The target is a GAF domain-containing protein from Bacillaceae.

Target sequence: MRKSDFLDELRLEIGLAYDYALNQQDFIMRILKTIHAVAKKQITLTIHSYKNKKLELSYALGIRGLTREQELLGQGFLFADTMKMVTYVQRGRDHVLYLPIYDKDKLLYIISIKLMDTDYVVSKQDIIFAQELIQFIQAKQSSFQK

Starting minibinder sequence: HMTREEQIEATTREYFRAEQQFILTLMQKEAVPPDSPEGRAAERRLDELQARMDALMARLRELEA

Predicted starting complex, target first:
């Protein structure tokens, strides 16, 4: 499957995730499960929630050996609104995208997409897809608040 | 003493603890001028955390092999 076809399949399935979602949390969970299922490779997806100047791992999919309820606390916070829209990091044989999700100027959480031990090449197409996903999630947040 | 599964769990916790610090350090770096002393210190910290996460992931792969 060509990368453009793969990313288009993800776009279609993510649109369906919105159509079937019951609320914002369900929407995000459907997106993560969709990405995990369509990728067909070992990938890890996490959500780090940001509140009260603390960053906490609140959800993980495709991880072994970590409990969801373990609290992780961070320090050294300034302003949450300074994170780039998408950050790509290569860690050895792993590729990580960090997707910050805002409500206006307030950082709510960070989604990570980790491609583990793969020959998948992260390119501009993947960065554009991640940016589009951020914008889609942010644009649809108000539709669940009513 | 520690089982293989217990070692995997502990190493996984350390990996995600290091990643939490990496994300917080990214946020700190983006909050300051890139050529400031604070920006340079954040960049060095990111490099250290990345090396640590690489080592922890290599350890996880050894444990799971």
């Amino acid at each position: 499957m060509r990368k453009s076809d793969f990313l288009d399949e993800l776009r279609l399935e993510i649109g369906l995730a919105y159509d079937y979602a019951l609320n914002q949390q369900d929407f995000i969970m459907r997106i993560l499960k969709t990405i995990h299922a369509v990728a067909k490779k070992q990938i890890t997806l996490t959500i780090h929630s940001y509140k009260n100047k603390k960053l906490e791992l609140s959800y993980a999919l495709g991880i072994r050996g970590l409990t969801r309820e373990q609290e992780l606390l961070g320090q050294g916070f300034l302003f949450a609104d300074t994170m780039k829209m998408v950050t790509y990091v290569q860690r050895g044989r792993d590729h990580v995208l960090y997707l910050p999700i805002y409500d206006k100027d307030k950082l709510l959480y960070i989604i990570s997409i980790k491609l583990m031990d793969t020959d998948y090449v992260v390119s501009k197409q993947d960065i554009i897809f991640a940016q589009e996903l951020i914008q889609f999630i942010q644009a649809k947040q108000s539709s669940f608040q009513k | 003493h520690m089982t293989r599964e217990e070692q995997i769990e502990a190493t996984t916790r350390e990996y995600f603890r290091a990643e939490q610090q990496f994300i917080l350090t990214l946020m700190q770096k983006e909050a300051v001028p890139p050529d400031s002393p604070e920006g340079r210190a954040a960049e060095r910290r990111l490099d250290e955390l990345q090396a640590r996460m690489d080592a922890l992931m290599a350890r996880l792969r050894e444990l799971e092999a």

Every structure here is computed, and every statement about binding rests on a prediction of the interface, with nothing measured.

What does the swap D54W do in the binder's second helix? It is predicted to weaken binding, so the starting design remains the incumbent. The aspartate rests against the target's R91, whereas the tryptophan design has no reliable placement on the target. A large, uncharged ring may suit this spot beside an arginine poorly, but there are no trustworthy new contacts to test that idea against.

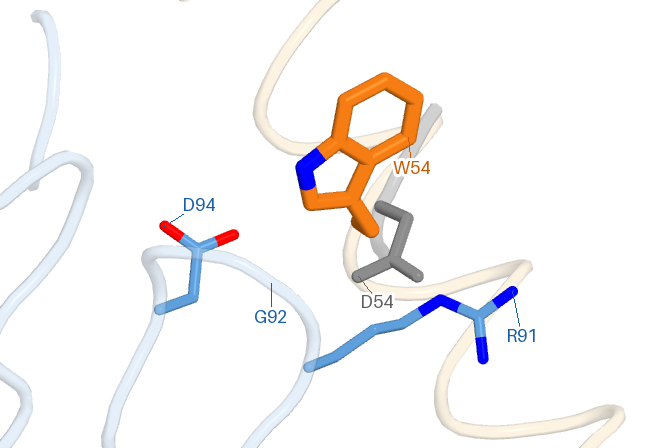
D54W near the target's R91, G92 and D94, with the old side chain in gray, the new one in orange and target residues in blue. These views use one predicted model apiece and draw its polar contacts as dashes; the discussion ignores those that don't recur across predictions.

How does F16L, in the binder's first helix, fare? This design is predicted to bind more tightly and becomes the incumbent. The phenylalanine lies against the target's T46, L57, I63 and L66, a largely hydrophobic patch where strands meet a loop. Leucine keeps only L57 and L66, so the gain does not come from touching more residues. A smaller, more flexible hydrophobic side chain probably fits the space more comfortably.

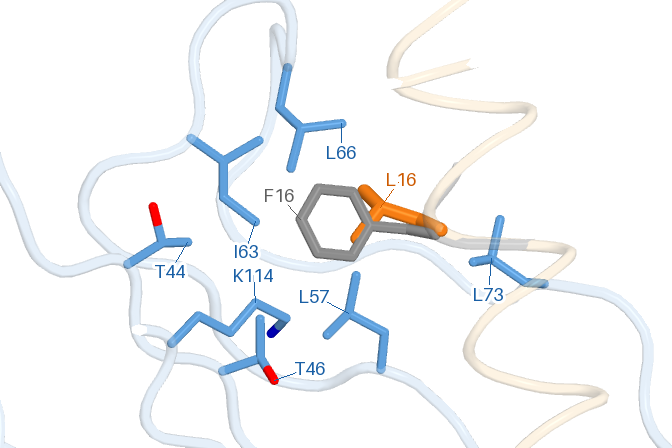
F16L with the target's T46, L57, I63 and L66 among the residues around it.

What happens with L26N, farther along the same helix? The swap is predicted to diminish binding sharply and is dropped. Leucine sits against the target's T87, while asparagine instead hydrogen-bonds to the backbone of Y88. Elsewhere, the binder's F22 leaves target Y98, its M27 leaves target L107, and its E30 loses a hydrogen bond to the backbone of target K84. A polar group here seems to unsettle the neighboring hydrophobic packing.

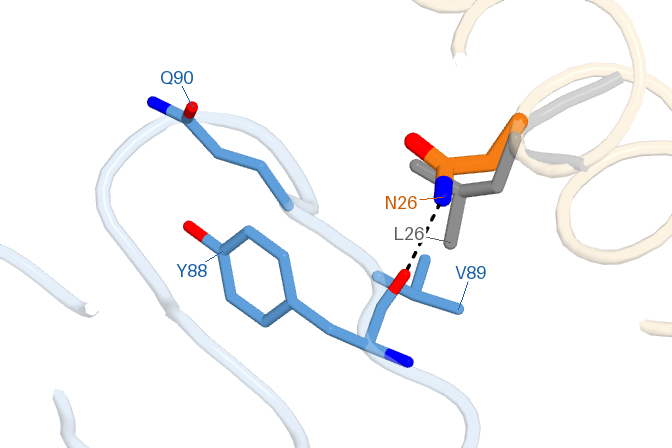
L26N beside the target's Y88, V89 and Q90, with the old binder laid onto the new pose.

What about I8D, near the start of the first helix? The design is predicted to bind more weakly, and the incumbent stays. Isoleucine leans on the target's loop residue R64, and aspartate turns that contact into a salt bridge. The binder's L60 also gains a backbone hydrogen bond with that arginine, but its Q50 loses one to the backbone of target Q90. The charge pair may not repay the lost packing and the cost of stripping water from charged groups.

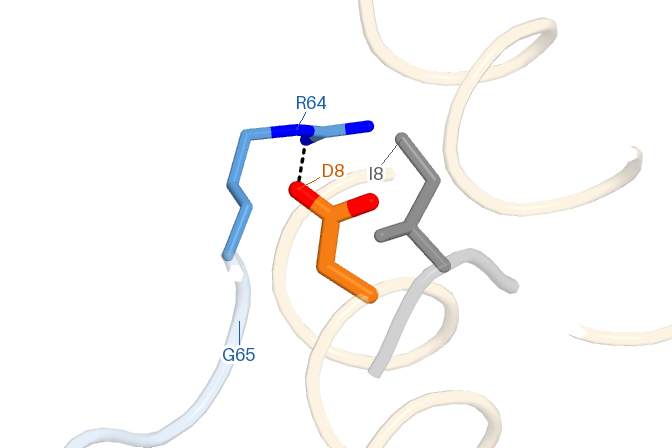
I8D next to the target's R64 and G65.

How does the binder respond to E19R, in the middle of the first helix? This swap is predicted to weaken binding greatly and is not kept. The glutamate forms salt bridges with the target's R91 and K114, and both hydrogen-bonds to and lies against Y98. With arginine, no dependable pose emerges. The likely cause is a positive charge placed where the target already presents positive charges of its own.

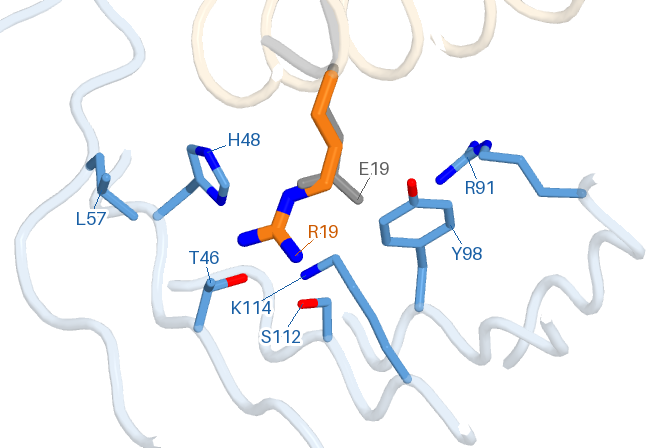
E19R among the target's R91, Y98 and K114, with the variant laid onto the earlier design's pose.

What comes of M57Y in the second helix? It is predicted to diminish binding, leaving the incumbent in place. Methionine touches the target's M116, and tyrosine keeps that contact while also reaching D94. However, the binder's R61 loses its salt bridge with D94, and its Q50 loses the hydrogen bond to the target's Q90 backbone. The rigid ring may get in the way of these polar contacts.

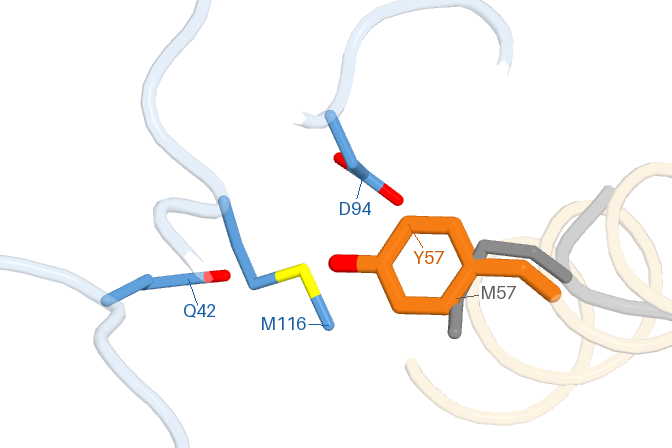
M57Y with the target's Q42, D94 and M116.

What is the effect of D54E? The swap is predicted to boost binding, and this design, which also carries F16L, is the new incumbent. Aspartate reaches only the target's R91. Glutamate keeps that contact, extends to the loop residue G92 and hydrogen-bonds to its backbone. One extra methylene apparently brings the acid within reach of the loop, without the bulk of the tryptophan tried earlier.

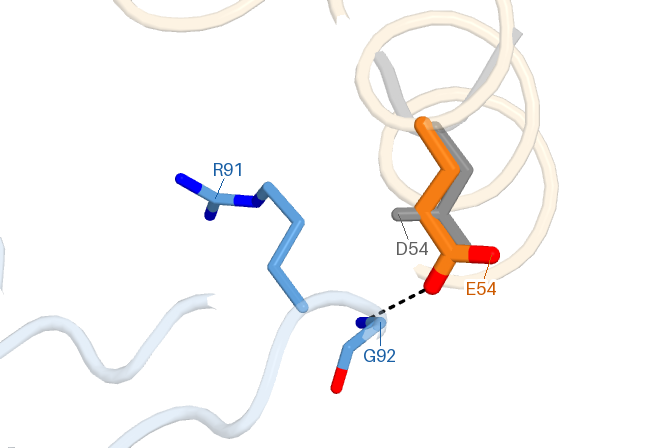
D54E beside the target's R91 and G92.

Where does Q20T, in the first helix, leave the design? It is predicted to bind more tightly and takes over as the incumbent. Glutamine hydrogen-bonds to the backbone of the target's L55, L73 and G74 and rests on both leucines. Threonine instead hydrogen-bonds to the target's H48 and nestles against H48 and G74. The binder's M27 also trades target Y50 for M83. A short side chain with little freedom to lose may be worth more here than a long one with a wider network.

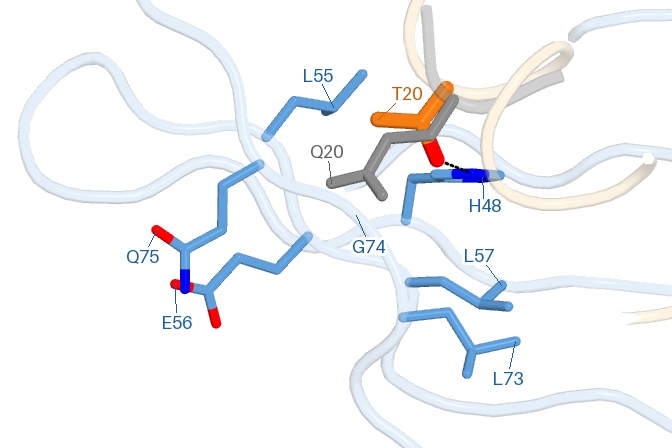
Q20T with the target's H48, L55, L73 and G74 among the nearby residues.

What does L24F do, one helical turn farther on? It is predicted to weaken binding severely, so the incumbent stands. Leucine fits against the target's L55 and the loop residue G76, while the phenylalanine design cannot be placed with any certainty. Both side chains are hydrophobic, which suggests that the trouble lies in the size or flat shape of the ring.

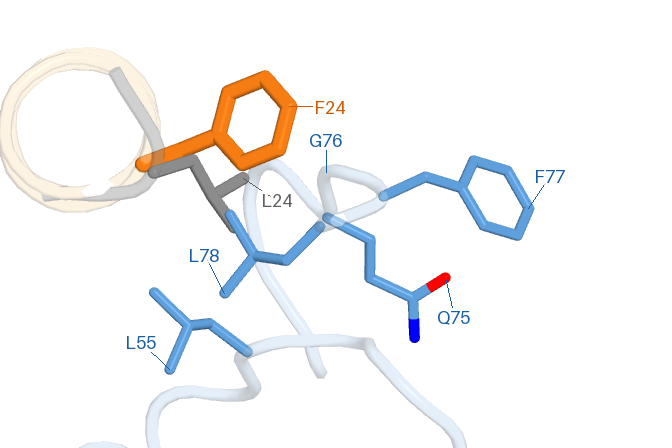
L24F near the target's L55, Q75, G76 and L78.

How does E64A, at the end of the second helix, compare? Predicted binding is essentially unchanged, and the swap is not adopted. The binder's glutamate lies along the target's R64 and forms a salt bridge with it, whereas alanine only grazes it. The binder's R61 meanwhile settles against target R93. This salt bridge appears dispensable, perhaps because water competes well for charges at the edge of an interface.

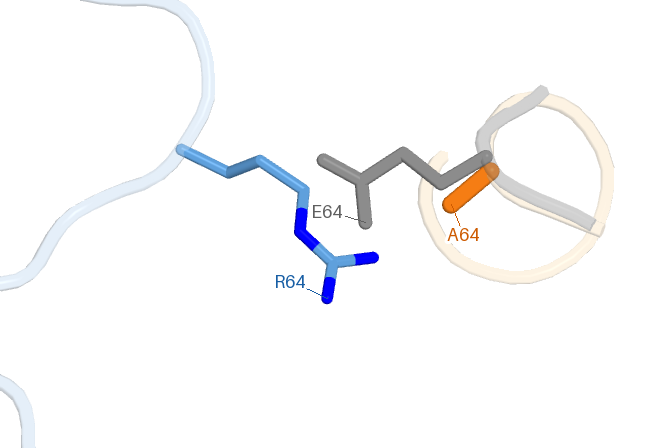
The binder's E64A opposite the target's R64.

What follows from L46M in the binder's second helix? The design is predicted to bind more weakly and is set aside. Neither leucine nor methionine makes a lasting contact with the target, so the contacts do not explain the result. An effect on how the binder's own helices fit together is possible.

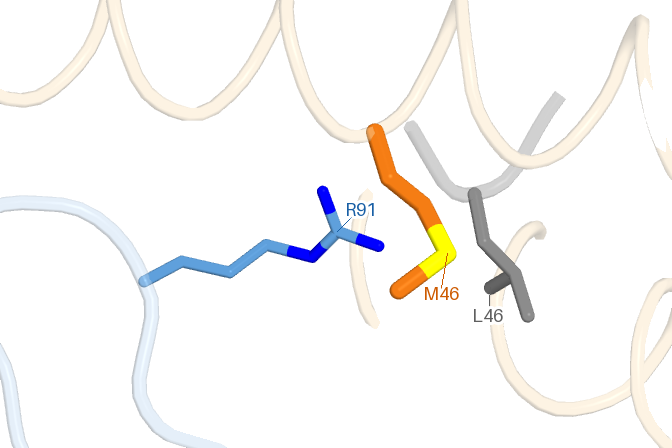
The binder's L46M, shown with the target's R91.

And what of M57R? It is predicted to leave binding about the same, and the incumbent keeps its methionine. Like methionine, arginine lies against the target's M116, and it adds salt bridges with D94 and D117. The binder's R61 gains contacts with target R93 and D117, while its E30 leaves target M83. A long, flexible chain seems to be accommodated where tyrosine's ring is not, but the added charge pairs bring no net predicted gain.

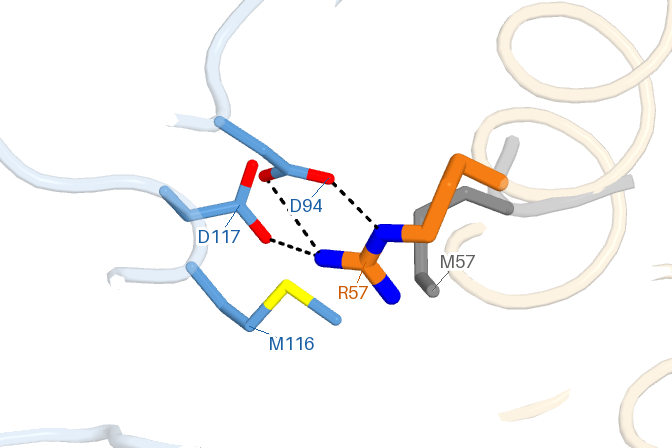
M57R with the target's D94, M116 and D117.

What happens when L16A is made on the incumbent? The swap is predicted to diminish binding and is discarded. In the incumbent, leucine is seated against the target's L57, I63 and L66. Alanine merely brushes L57 and L73, and the binder's E30 also loses touch with target M83. A methyl group probably leaves this hydrophobic patch underfilled.

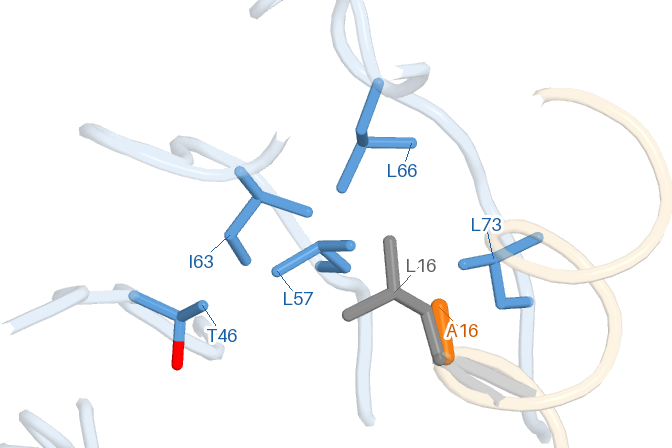
L16A among the target's T46, L57, I63, L66 and L73.

How does L16W fare at the same position? This design is predicted to bind far more weakly, so leucine stays. Tryptophan keeps the target's L57 and L66, gives up I63 and spreads onto T44, T46, A60 and L73. The binder's Y15, L26 and M27 gain contacts too. Yet its E9 leaves target G65, its T12 loses a hydrogen bond to the target's R64 backbone, and its E19 loses the salt bridge with target R91. The ring probably shifts the helix, and the series at this position points to a medium-sized side chain.

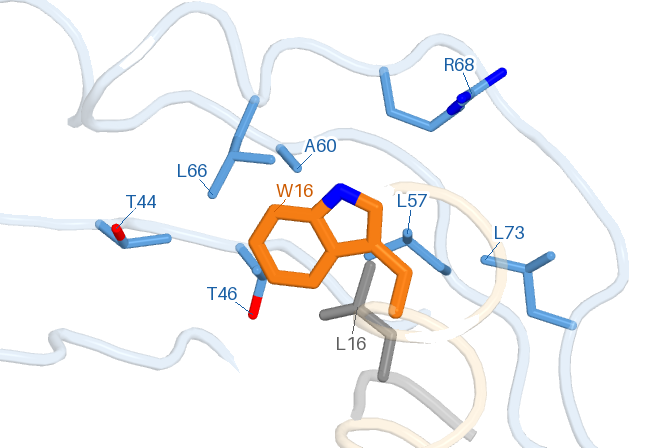
L16W with the target's T44, T46, L57, A60, L66 and L73.

What is the result of L24Y? It is predicted to weaken binding, and the incumbent holds. Tyrosine keeps leucine's contacts with the target's L55 and G76, adds Q75 and L78, and hydrogen-bonds to the G76 backbone. The binder's E30 loses target M83. That hydrogen bond may be why tyrosine costs less than phenylalanine, but neither ring matches leucine, whose compact shape seems to suit the site better.

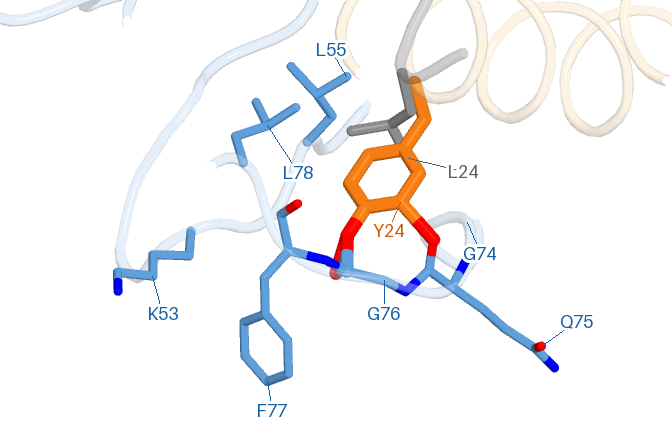
L24Y alongside the target's L55, Q75, G76 and L78.

What does R61H change, late in the second helix? The design is predicted to bind more weakly and is not carried forward. Arginine forms a salt bridge with the target's D94, despite lying near the like-charged R93, while histidine only skims Q42. The binder's T12 and Y15 gain contacts, but its E9 leaves target G65, its L16 leaves target I63, and its E19 loses the bridge to target R91. The arginine's reach and charge may help hold both helices in position.

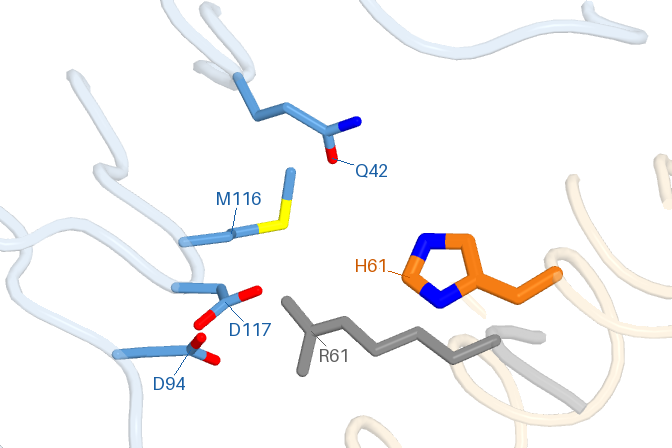
R61H near the target's Q42, D94, M116 and D117.

How does E19T turn out? The swap is predicted to diminish binding greatly, and the incumbent is retained. Glutamate's links to the target's R91, K114 and Y98 disappear, and the binder adopts a different pose in which threonine touches T87 and Y88 and hydrogen-bonds to the Y88 backbone. Since both neutral and positive replacements fare poorly, the acid likely anchors the binder at this site.

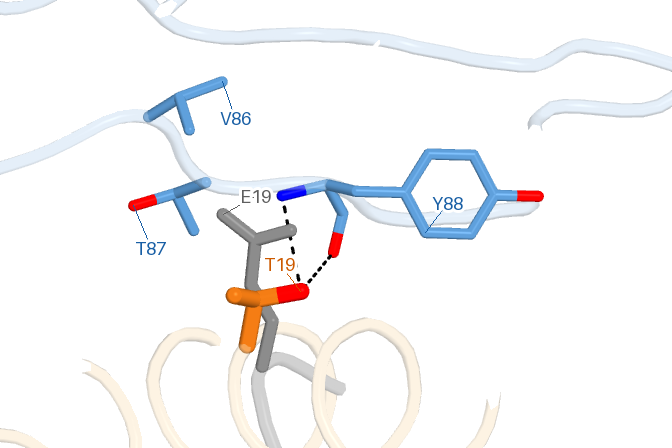
E19T by the target's V86, T87 and Y88, with the old binder laid onto the new pose.

Which design is the best overall? It is the one carrying F16L, Q20T and D54E, which is predicted to bind far more tightly than the starting design, with a confidently modelled interface.

Final sequence: HMTREEQIEATTREYLRAETQFILTLMQKEAVPPDSPEGRAAERRLDELQARMEALMARLRELEA

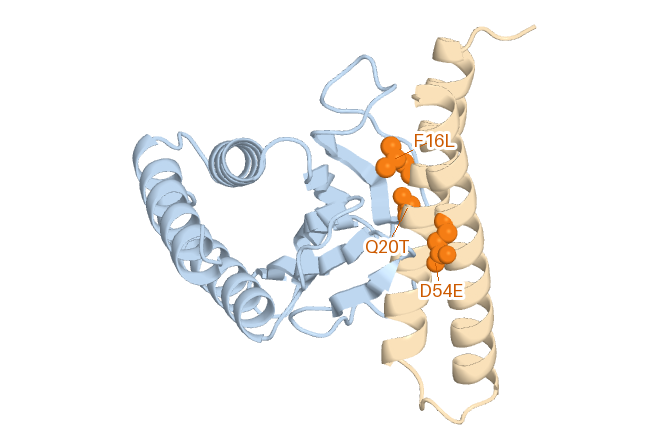
The final complex, with the target in pale blue, the binder in pale orange and the side chains that differ from the start as orange spheres.

What, then, does this target want from a binder? The predictions favor a first helix with glutamate at 19, facing the target's R91, K114 and Y98, surrounded by hydrophobic side chains of fitting size. They favor leucine at binder position 16 against target L57, I63 and L66, leucine at 24 against target L55 and G76, and leucine over asparagine at 26. A compact threonine at 20 suits the target's H48. The binder's F22, I23 and M27 extend the hydrophobic face, though none is tested by a swap.

On the second helix, the predictions favor glutamate at 54 to reach the target's G92 backbone, a flexible chain at 57 over target M116, and arginine at 61 for target D94. They also favor keeping the binder's I8 and L46, while its position 64 tolerates alanine. They disfavor losing the acid at 19, shrinking 16 to alanine, and placing aromatic rings at 16, 24, 54 or 57. Extra contacts and salt bridges do not by themselves improve predicted binding.